Changing a nanobody against a bacterial DUF2203 family protein

The target, a DUF2203 family protein from Bacteria, possibly a single domain of it: MNPGATGEATLARQRFHKLFSAEEANQLLPRLQILIRELQVQANALRERIRELARADERLRGLDLPEVLERYPELAPLAARMSELAAEIESTGGLLKDIDLGLVDFPFEIGETGDGEVEIGFLCWQYGEPNIVAWHPLGDGFAGRRPLPGASKVYLN

The starting nanobody, numbered sequentially along its chain: QVQLQESGGGLVQAGGSLRLSCAASGNTYNINAMGWYRQAPGKERELVASIISLGWTAYADSVKGRFTISRDNAKNTVYLQMNSLKPEDTAVYYCAAAEGFAKWLTFSEEKSYQYWGQGTQVTVSS

Co-folded model of the target and the binder:
Amino acid sequence: MNPGATGEATLARQRFHKLFSAEEANQLLPRLQILIRELQVQANALRERIRELARADERLRGLDLPEVLERYPELAPLAARMSELAAEIESTGGLLKDIDLGLVDFPFEIGETGDGEVEIGFLCWQYGEPNIVAWHPLGDGFAGRRPLPGASKVYLN
Amino acid sequence: QVQLQESGGGLVQAGGSLRLSCAASGNTYNINAMGWYRQAPGKERELVASIISLGWTAYADSVKGRFTISRDNAKNTVYLQMNSLKPEDTAVYYCAAAEGFAKWLTFSEEKSYQYWGQGTQVTVSS
Repeated sequence: MNPGATGEATLARQRFHKLFSAEEANQLLPRLQILIRELQVQANALRERIRELARADERLRGLDLPEVLERYPELAPLAARMSELAAEIESTGGLLKDIDLGLVDFPFEIGETGDGEVEIGFLCWQYGEPNIVAWHPLGDGFAGRRPLPGASKVYLN
Repeated sequence: QVQLQESGGGLVQAGGSLRLSCAASGNTYNINAMGWYRQAPGKERELVASIISLGWTAYADSVKGRFTISRDNAKNTVYLQMNSLKPEDTAVYYCAAAEGFAKWLTFSEEKSYQYWGQGTQVTVSS
């Protein structure tokens, strides 16, 4: 038995506010589709505005975002809106993993280990997928996701 | 919890290049900001470059145009490409990481970082 693997699952459980069933996570997806889409729109708008300003002001390259906002306070509403959207996504208990790819993970109980400890993994969803069809173990990411048994993508036909 | 392992340091002549890598392992599921700091003998530790999952970067003025930070989110790995190296770049380079998306606005601030590597020595000879 690898004590480190058991310890990692226990620590992950202590750090998560909520563990999900696939059904619970799927119920959030209509809301999350809207939030992720809007977050992507705001992030792209902010990037475009910064690119436009950087054509005239080379010093923007390499500045962190607070320094850019200090120099161009008209960008602050976009940054504030992004913070609000990210906070709303995270308030569901989902973990926002990648804005551009639209990746959200949901902590869930895989099962118990051989010594009775709870094993934690992540239900894995990407913006645009109609429902959750995959998961990955703790320590893996989107590239290592595995099919969720009994799940298939459900599209309108 | 999160362990950071730097690699790629060493000795190089002025004008040369090095590429640093930092791999995060352990409970990395909520790491959103990663960066590089450096400390030369007798000096305070300073930002070199940082990056968030959104793709925004920050650089110290002294390295702009010479250093490039990049990130592989799938591998939880951050890279620092250091070109046109100068003797004043000689330092121990530390990888740092921060949990939570809330750090996205303060990702250039040292106090935002919870996890630190052991450091890798970069020495630039004249």

Every structure and every effect on binding described here is predicted by computation, not measured.

Round 1. With W56L+S108Y, predicted affinity falls. The binder's W56, in CDR2, lies against target residues L46, R47 and L65, while S108, in CDR3, has no lasting contact. The variant cannot be placed on the target with confidence. Leucine may be too small to cover the helical surface under the tryptophan, but the new tyrosine could also be responsible, and neither change is kept.

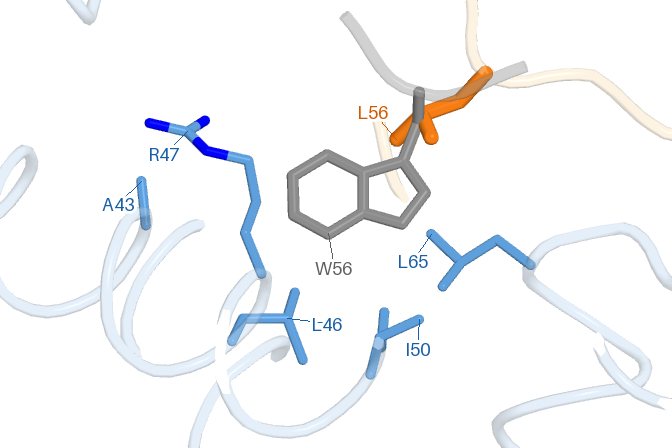
W56L near target residues L46, R47 and L65, with the old side chain in gray, the new one in orange and the target's residues in blue. Each close-up shows one of several predicted models, with close polar atoms joined by dashes; the text counts only contacts that most of the models share.

Round 2. A58W is expected to make a weaker binder. The small CDR2 alanine rests against the target's D64, and with tryptophan in its place no reliable binding mode emerges. A large aromatic ring probably finds too little room beside this acidic loop, so alanine stays.

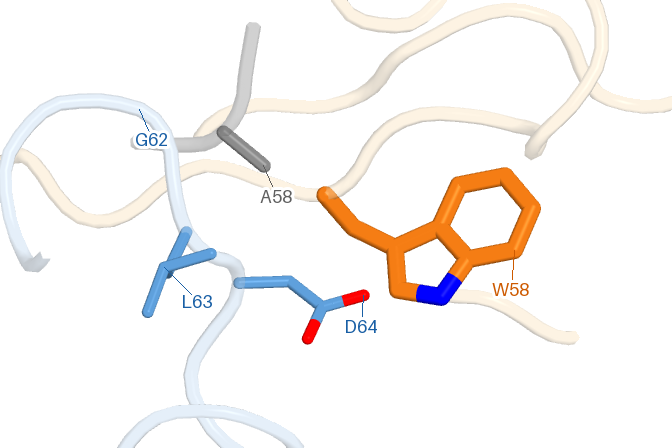
A58W beside target residues G62, L63 and D64.

Round 3. F107V+Y115N lowers predicted affinity. Both CDR3 aromatics are at the margin of the interface, F107 grazing the target's L65 and Y115 its R15, yet without them the modelled complex becomes uncertain. Such light contacts hardly explain the loss; one or both rings may help shape the binder's own loop. Both are retained.

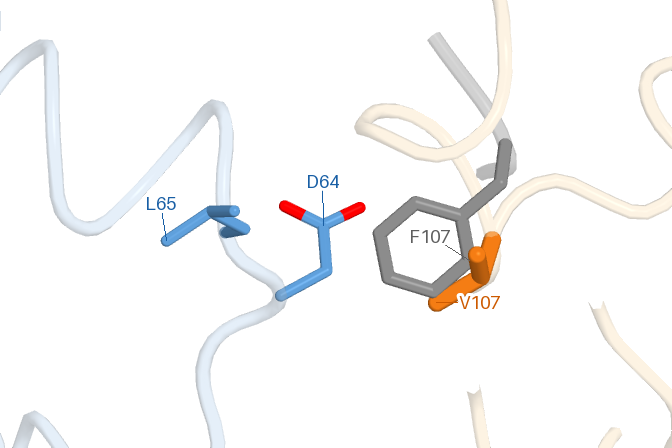
F107V with target residues D64 and L65.

Round 4. Y29W+S108R gives what is predicted to be a weaker binder. Y29, in CDR1, leans on the target's F122 and L138 and hydrogen-bonds through its backbone to K97. The variant has no dependable placement. Tryptophan may crowd that site, or arginine may be unwelcome at the previously uninvolved position 108. The starting design remains the best design so far.

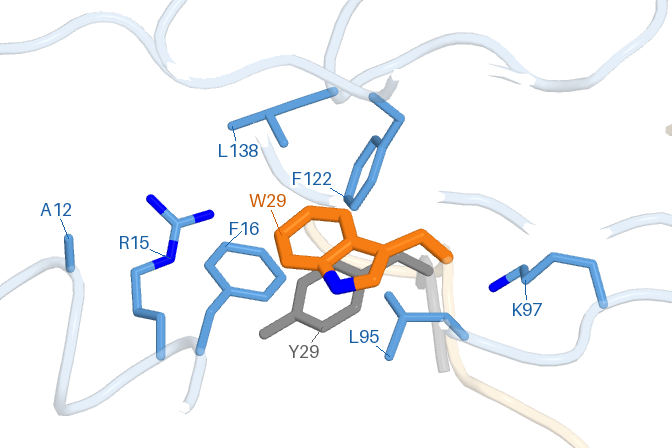
Y29W among target residues K97, F122 and L138.

Round 5. Predicted affinity drops with E99Y. The binder's E99, in CDR3, forms a salt bridge with R15 on a target helix. Tyrosine removes the negative charge and adds bulk, either of which could explain why the model no longer settles on a complex. The change is discarded.

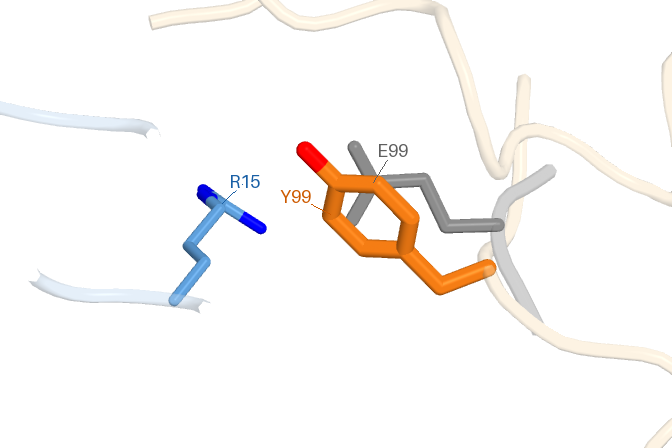
E99Y facing the target's R15.

Round 6. E99Q is also expected to bind more weakly, and its position on the target is likewise uncertain. Glutamine has nearly the size and shape of glutamate but cannot form a salt bridge with the target's R15. Taken with the tyrosine result, this suggests that charge is what matters here in the starting design, and E99 stays.

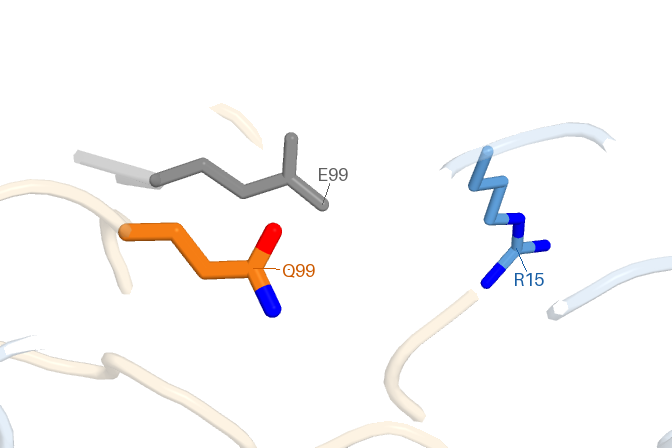
E99Q facing the target's R15.

Round 7. With Y59S+S108G, predicted affinity rises. Y59, in CDR2, has no stable contact, whereas S59 hydrogen-bonds to the target's D64 through both backbone and side chain; a small hydroxyl group suits an exposed carboxylate. Position 108 stays out of contact. Elsewhere, the binder's Y29 trades target L138 for L95, and the backbone of its A102 gains a hydrogen bond to target S83. S59 offers the more visible explanation, though glycine may help by letting CDR3 adjust. The pair becomes part of the best design so far.

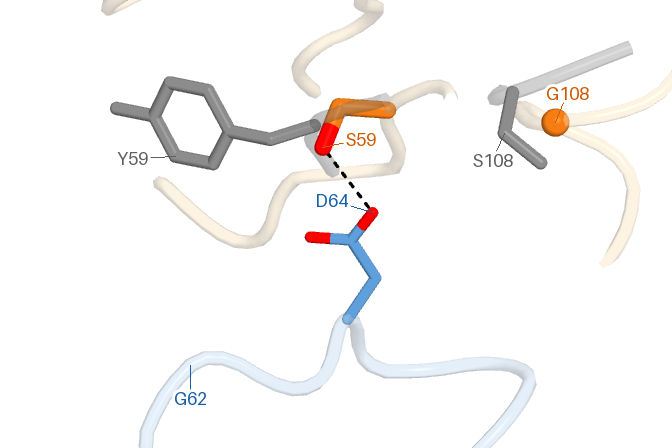
Y59S and S108G, with target residues G62 and D64.

Round 8. F101R+L105V sends predicted affinity sharply down. In CDR3, F101 sits against the target's L96 and bonds through its backbone to E90, while L105 touches A79. No convincing complex is found for the variant. Arginine brings charge to a nonpolar contact and valine shortens the reach toward A79, so either could be at fault. Both changes are dropped.

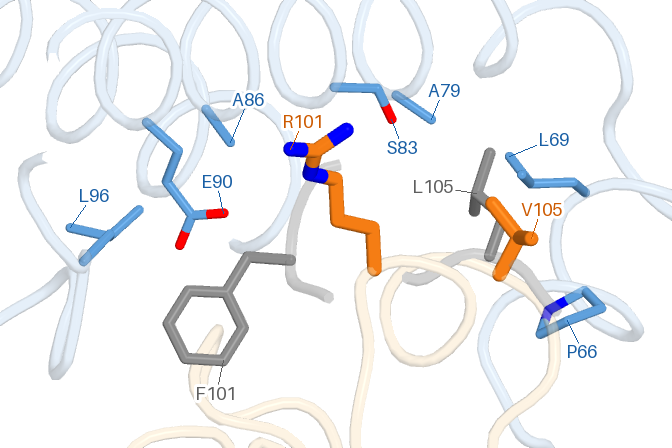
F101R and L105V near target residues A79, E90 and L96.

Round 9. S59N+W104L is predicted to be a weaker binder. N59 preserves the hydrogen bonds to the target's D64 and also rests against it. In CDR3, however, W104 spans target residues L65, A79, M82 and S83 and hydrogen-bonds to S83, whereas leucine reaches only M82. The bond from the binder's A102 to S83 also disappears. Losing the broad indole ring is the likelier cause, although it is not tested alone. S59 and W104 remain.

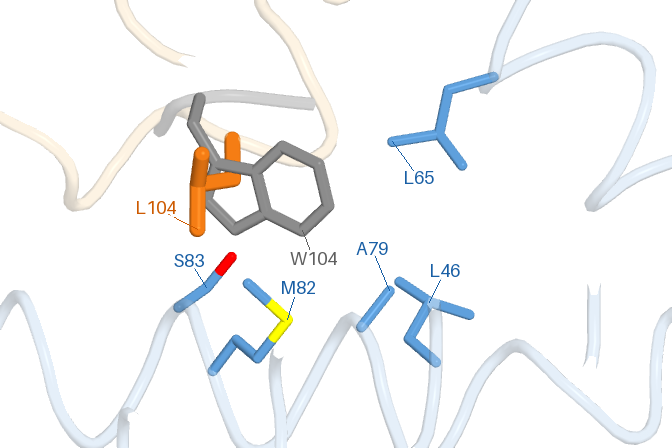
W104L among target residues L65, A79, M82 and S83.

Round 10. S59V causes a large fall in predicted affinity and leaves the binder without a trustworthy placement. Valine's branched, nonpolar side chain cannot replace the serine's hydrogen bond to the target's D64. Since asparagine preserves that bonding, the position appears to favor a polar side chain, and serine is kept.

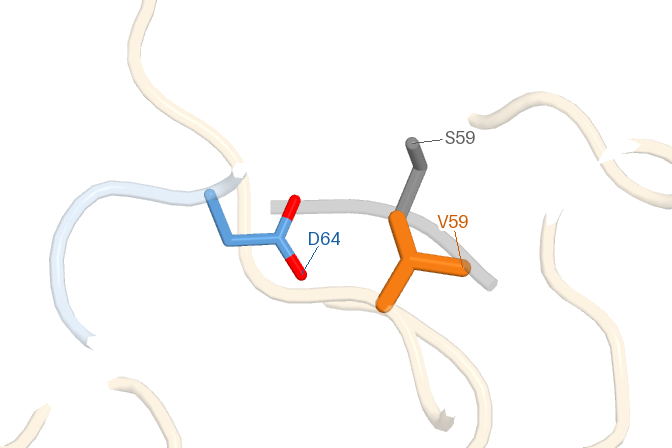
S59V beside the target's D64.

Round 11. Y29W+L105N is expected to make a much weaker binder. In the best design so far, Y29 nestles against the target's F16, L95 and F122, and L105 meets A79. How the variant would sit is unclear. Tryptophan at 29 has now appeared in two unfavorable pairs, but a polar asparagine in place of the nonpolar L105 could equally account for this result. Neither is carried forward.

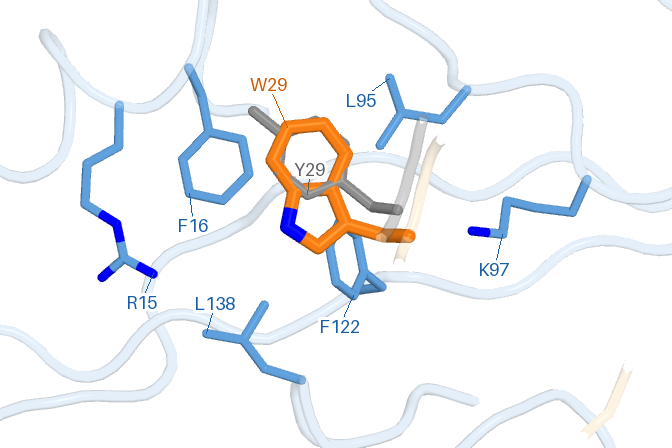
Y29W among target residues F16, L95 and F122.

Round 12. Predicted affinity falls steeply with A102L. This CDR3 alanine lies against the target's A87 while its backbone bonds to S83, an arrangement that brings the loop close to the helix. Leucine yields no credible complex, plausibly because its extra bulk prevents that approach. Alanine is retained.

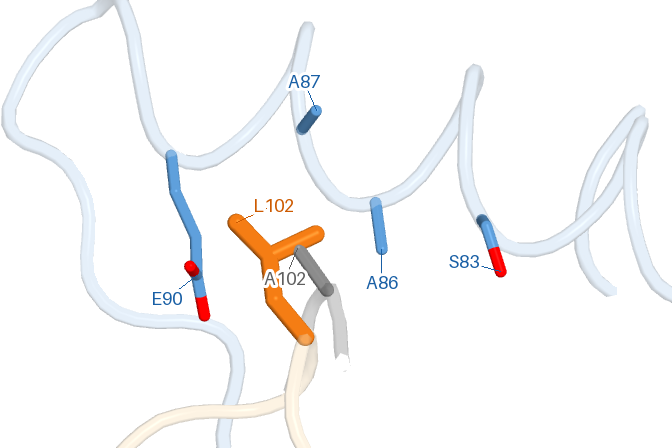
A102L against target residues S83, A86, A87 and E90.

Round 13. T57S lowers predicted affinity. The CDR2 threonine hydrogen-bonds to the target's D64 and pairs its backbone with that of L65. Serine keeps the backbone pairing but loses the bond to D64, and the binder's A102 loses its bond to target S83. Both side chains carry a hydroxyl, so threonine's methyl group may hold it in a useful orientation. T57 stays.

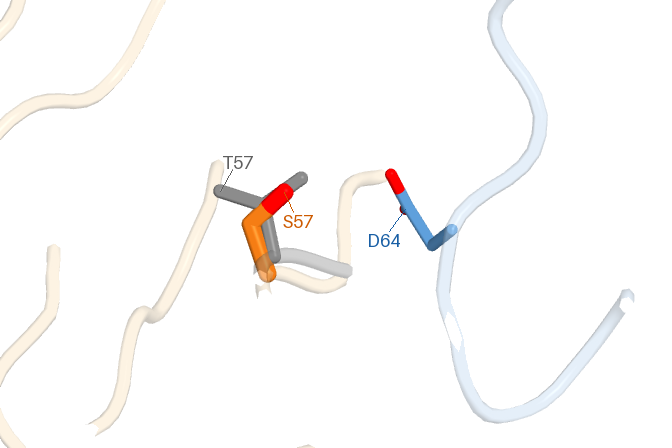
T57S beside the target's D64.

Round 14. N27Q+Y29H is expected to be a much stronger binder. In CDR1, N27 only brushes the target's L138, while the longer glutamine lies against both L138 and R15. H29 keeps tyrosine's contacts with target residues F16, L95 and F122 using a smaller ring. Longer reach at 27, an easier fit at 29 or both may underlie the gain. The two changes enter the best design so far.

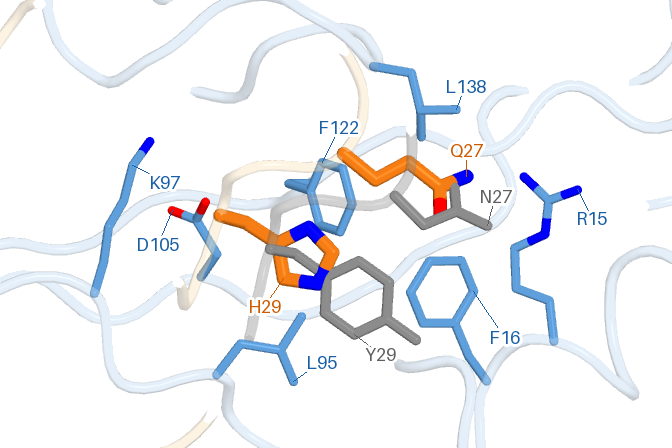
N27Q and Y29H near target residues R15, F16, L95, F122 and L138.

Round 15. With H29N, predicted affinity rises. Asparagine stays against the target's L95 and F122 and adds a hydrogen bond to D105, on a target strand. It gives up the contact with F16, which the binder's Q27 now makes. A compact amide seems well suited to a site where an acid borders nonpolar residues, and N29 is carried forward.

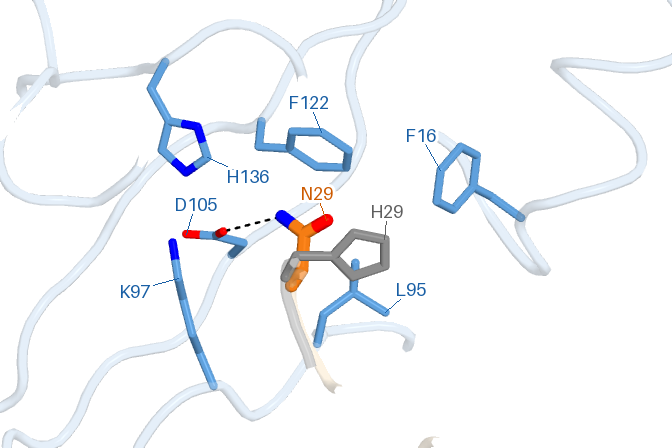
H29N among target residues F16, L95, D105 and F122.

Round 16. T57K+F101V gives a far weaker binder in the prediction, with no well-defined complex. T57 bonds to the target's D64 and L65, and F101 now covers target residues L96, K97 and I99. Lysine complements D64 in charge but may be too long to replace threonine's close hydrogen bond, while valine offers much less surface than phenylalanine. Their effects cannot be separated, and both are set aside.

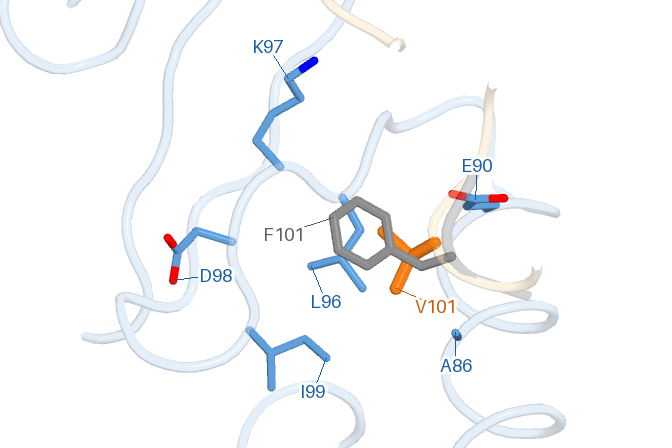
F101V near target residues E90, L96, K97 and I99.

Round 17. G100E brings a steep decline in predicted affinity. The CDR3 glycine makes only glancing contact with the target's E90, and the glutamate variant has no secure placement. Repulsion between the two acids is a plausible reason, as is the loss of a backbone shape that glycine adopts easily. G100 remains.

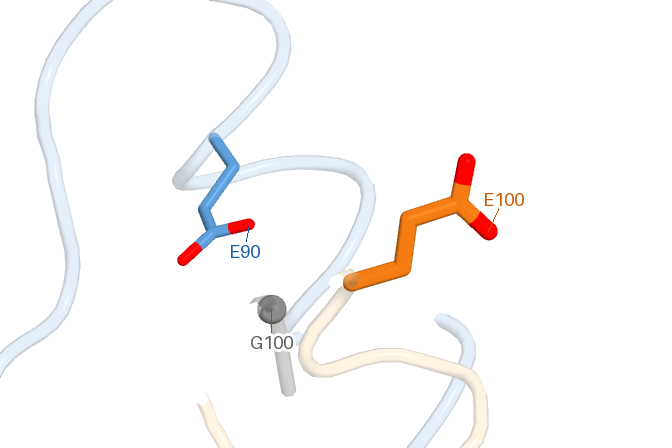
G100E next to the target's E90.

Round 18. N29Y+F101Y is expected to bind far more weakly. Y29 touches target residues R15, F16, L95, F122 and L138 and bonds through its backbone to K97, but the hydrogen bond to D105 is gone, and the binder's Q27 loses F16 and L138. Y101 keeps phenylalanine's contacts and adds a hydrogen bond to the backbone of target K97. Added contacts evidently do not guarantee a better prediction. Disturbing the arrangement of Q27 and N29 may be the cost, though Y101 cannot be cleared, and neither change is kept.

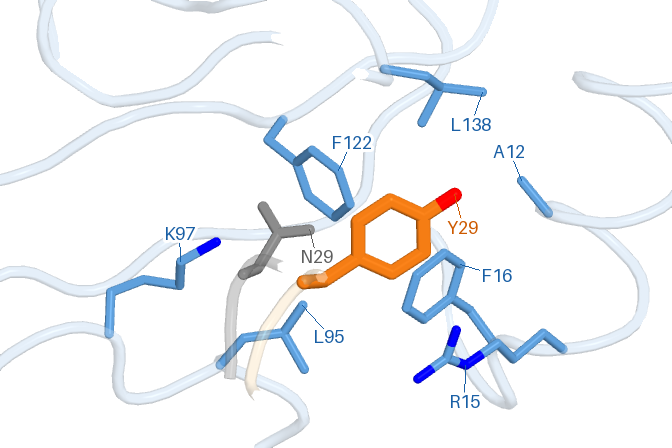
N29Y among target residues R15, F16, L95, K97, F122 and L138.

The best design overall comes from round 15. It differs from the start by N27Q+Y29N+Y59S+S108G, has a confidently modelled interface and is predicted to be a much stronger binder.

Its sequence: QVQLQESGGGLVQAGGSLRLSCAASGQTNNINAMGWYRQAPGKERELVASIISLGWTASADSVKGRFTISRDNAKNTVYLQMNSLKPEDTAVYYCAAAEGFAKWLTFGEEKSYQYWGQGTQVTVSS

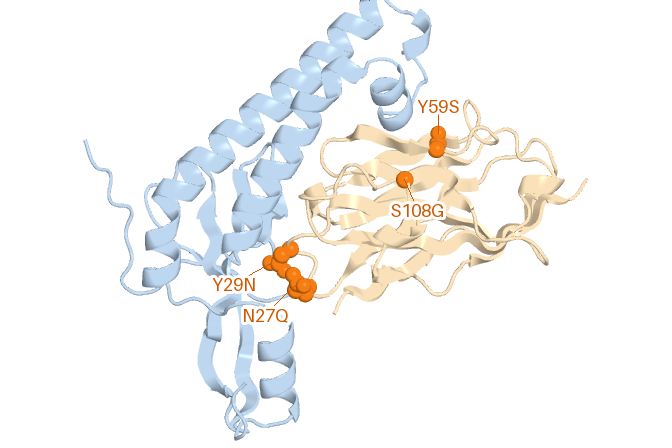
The whole final complex, with the target in pale blue, the binder in pale orange and the side chains that differ from the start as orange spheres.

The predictions favor a binder that combines large nonpolar side chains with small, precisely placed polar ones. Tryptophans at binder positions 56 and 104 cover the target's helical surface around L46, L65, A79 and M82, supported by L105 and F107, while F101 covers target L96, K97 and I99. Replacements at these positions are all unfavorable, though each is tested only alongside another change.

Around the target's D64, the predictions favor hydrogen-bonding side chains, threonine at binder position 57 and serine at 59, with a small alanine between them; the framework's K64 adds salt bridges to target D64 and E67. In CDR1, they favor asparagine at 29, reaching the target's D105, beside glutamine at 27, lying against target F16 and L138. Glutamate is preferred at binder position 99 in the starting design, although its salt bridge to target R15 is not among the final contacts.

The changes to avoid, according to the predictions, are bulk at binder positions 58 and 102, a nonpolar side chain at 59, the loss of threonine's methyl group at 57, and an acid at 100, next to the target's E90.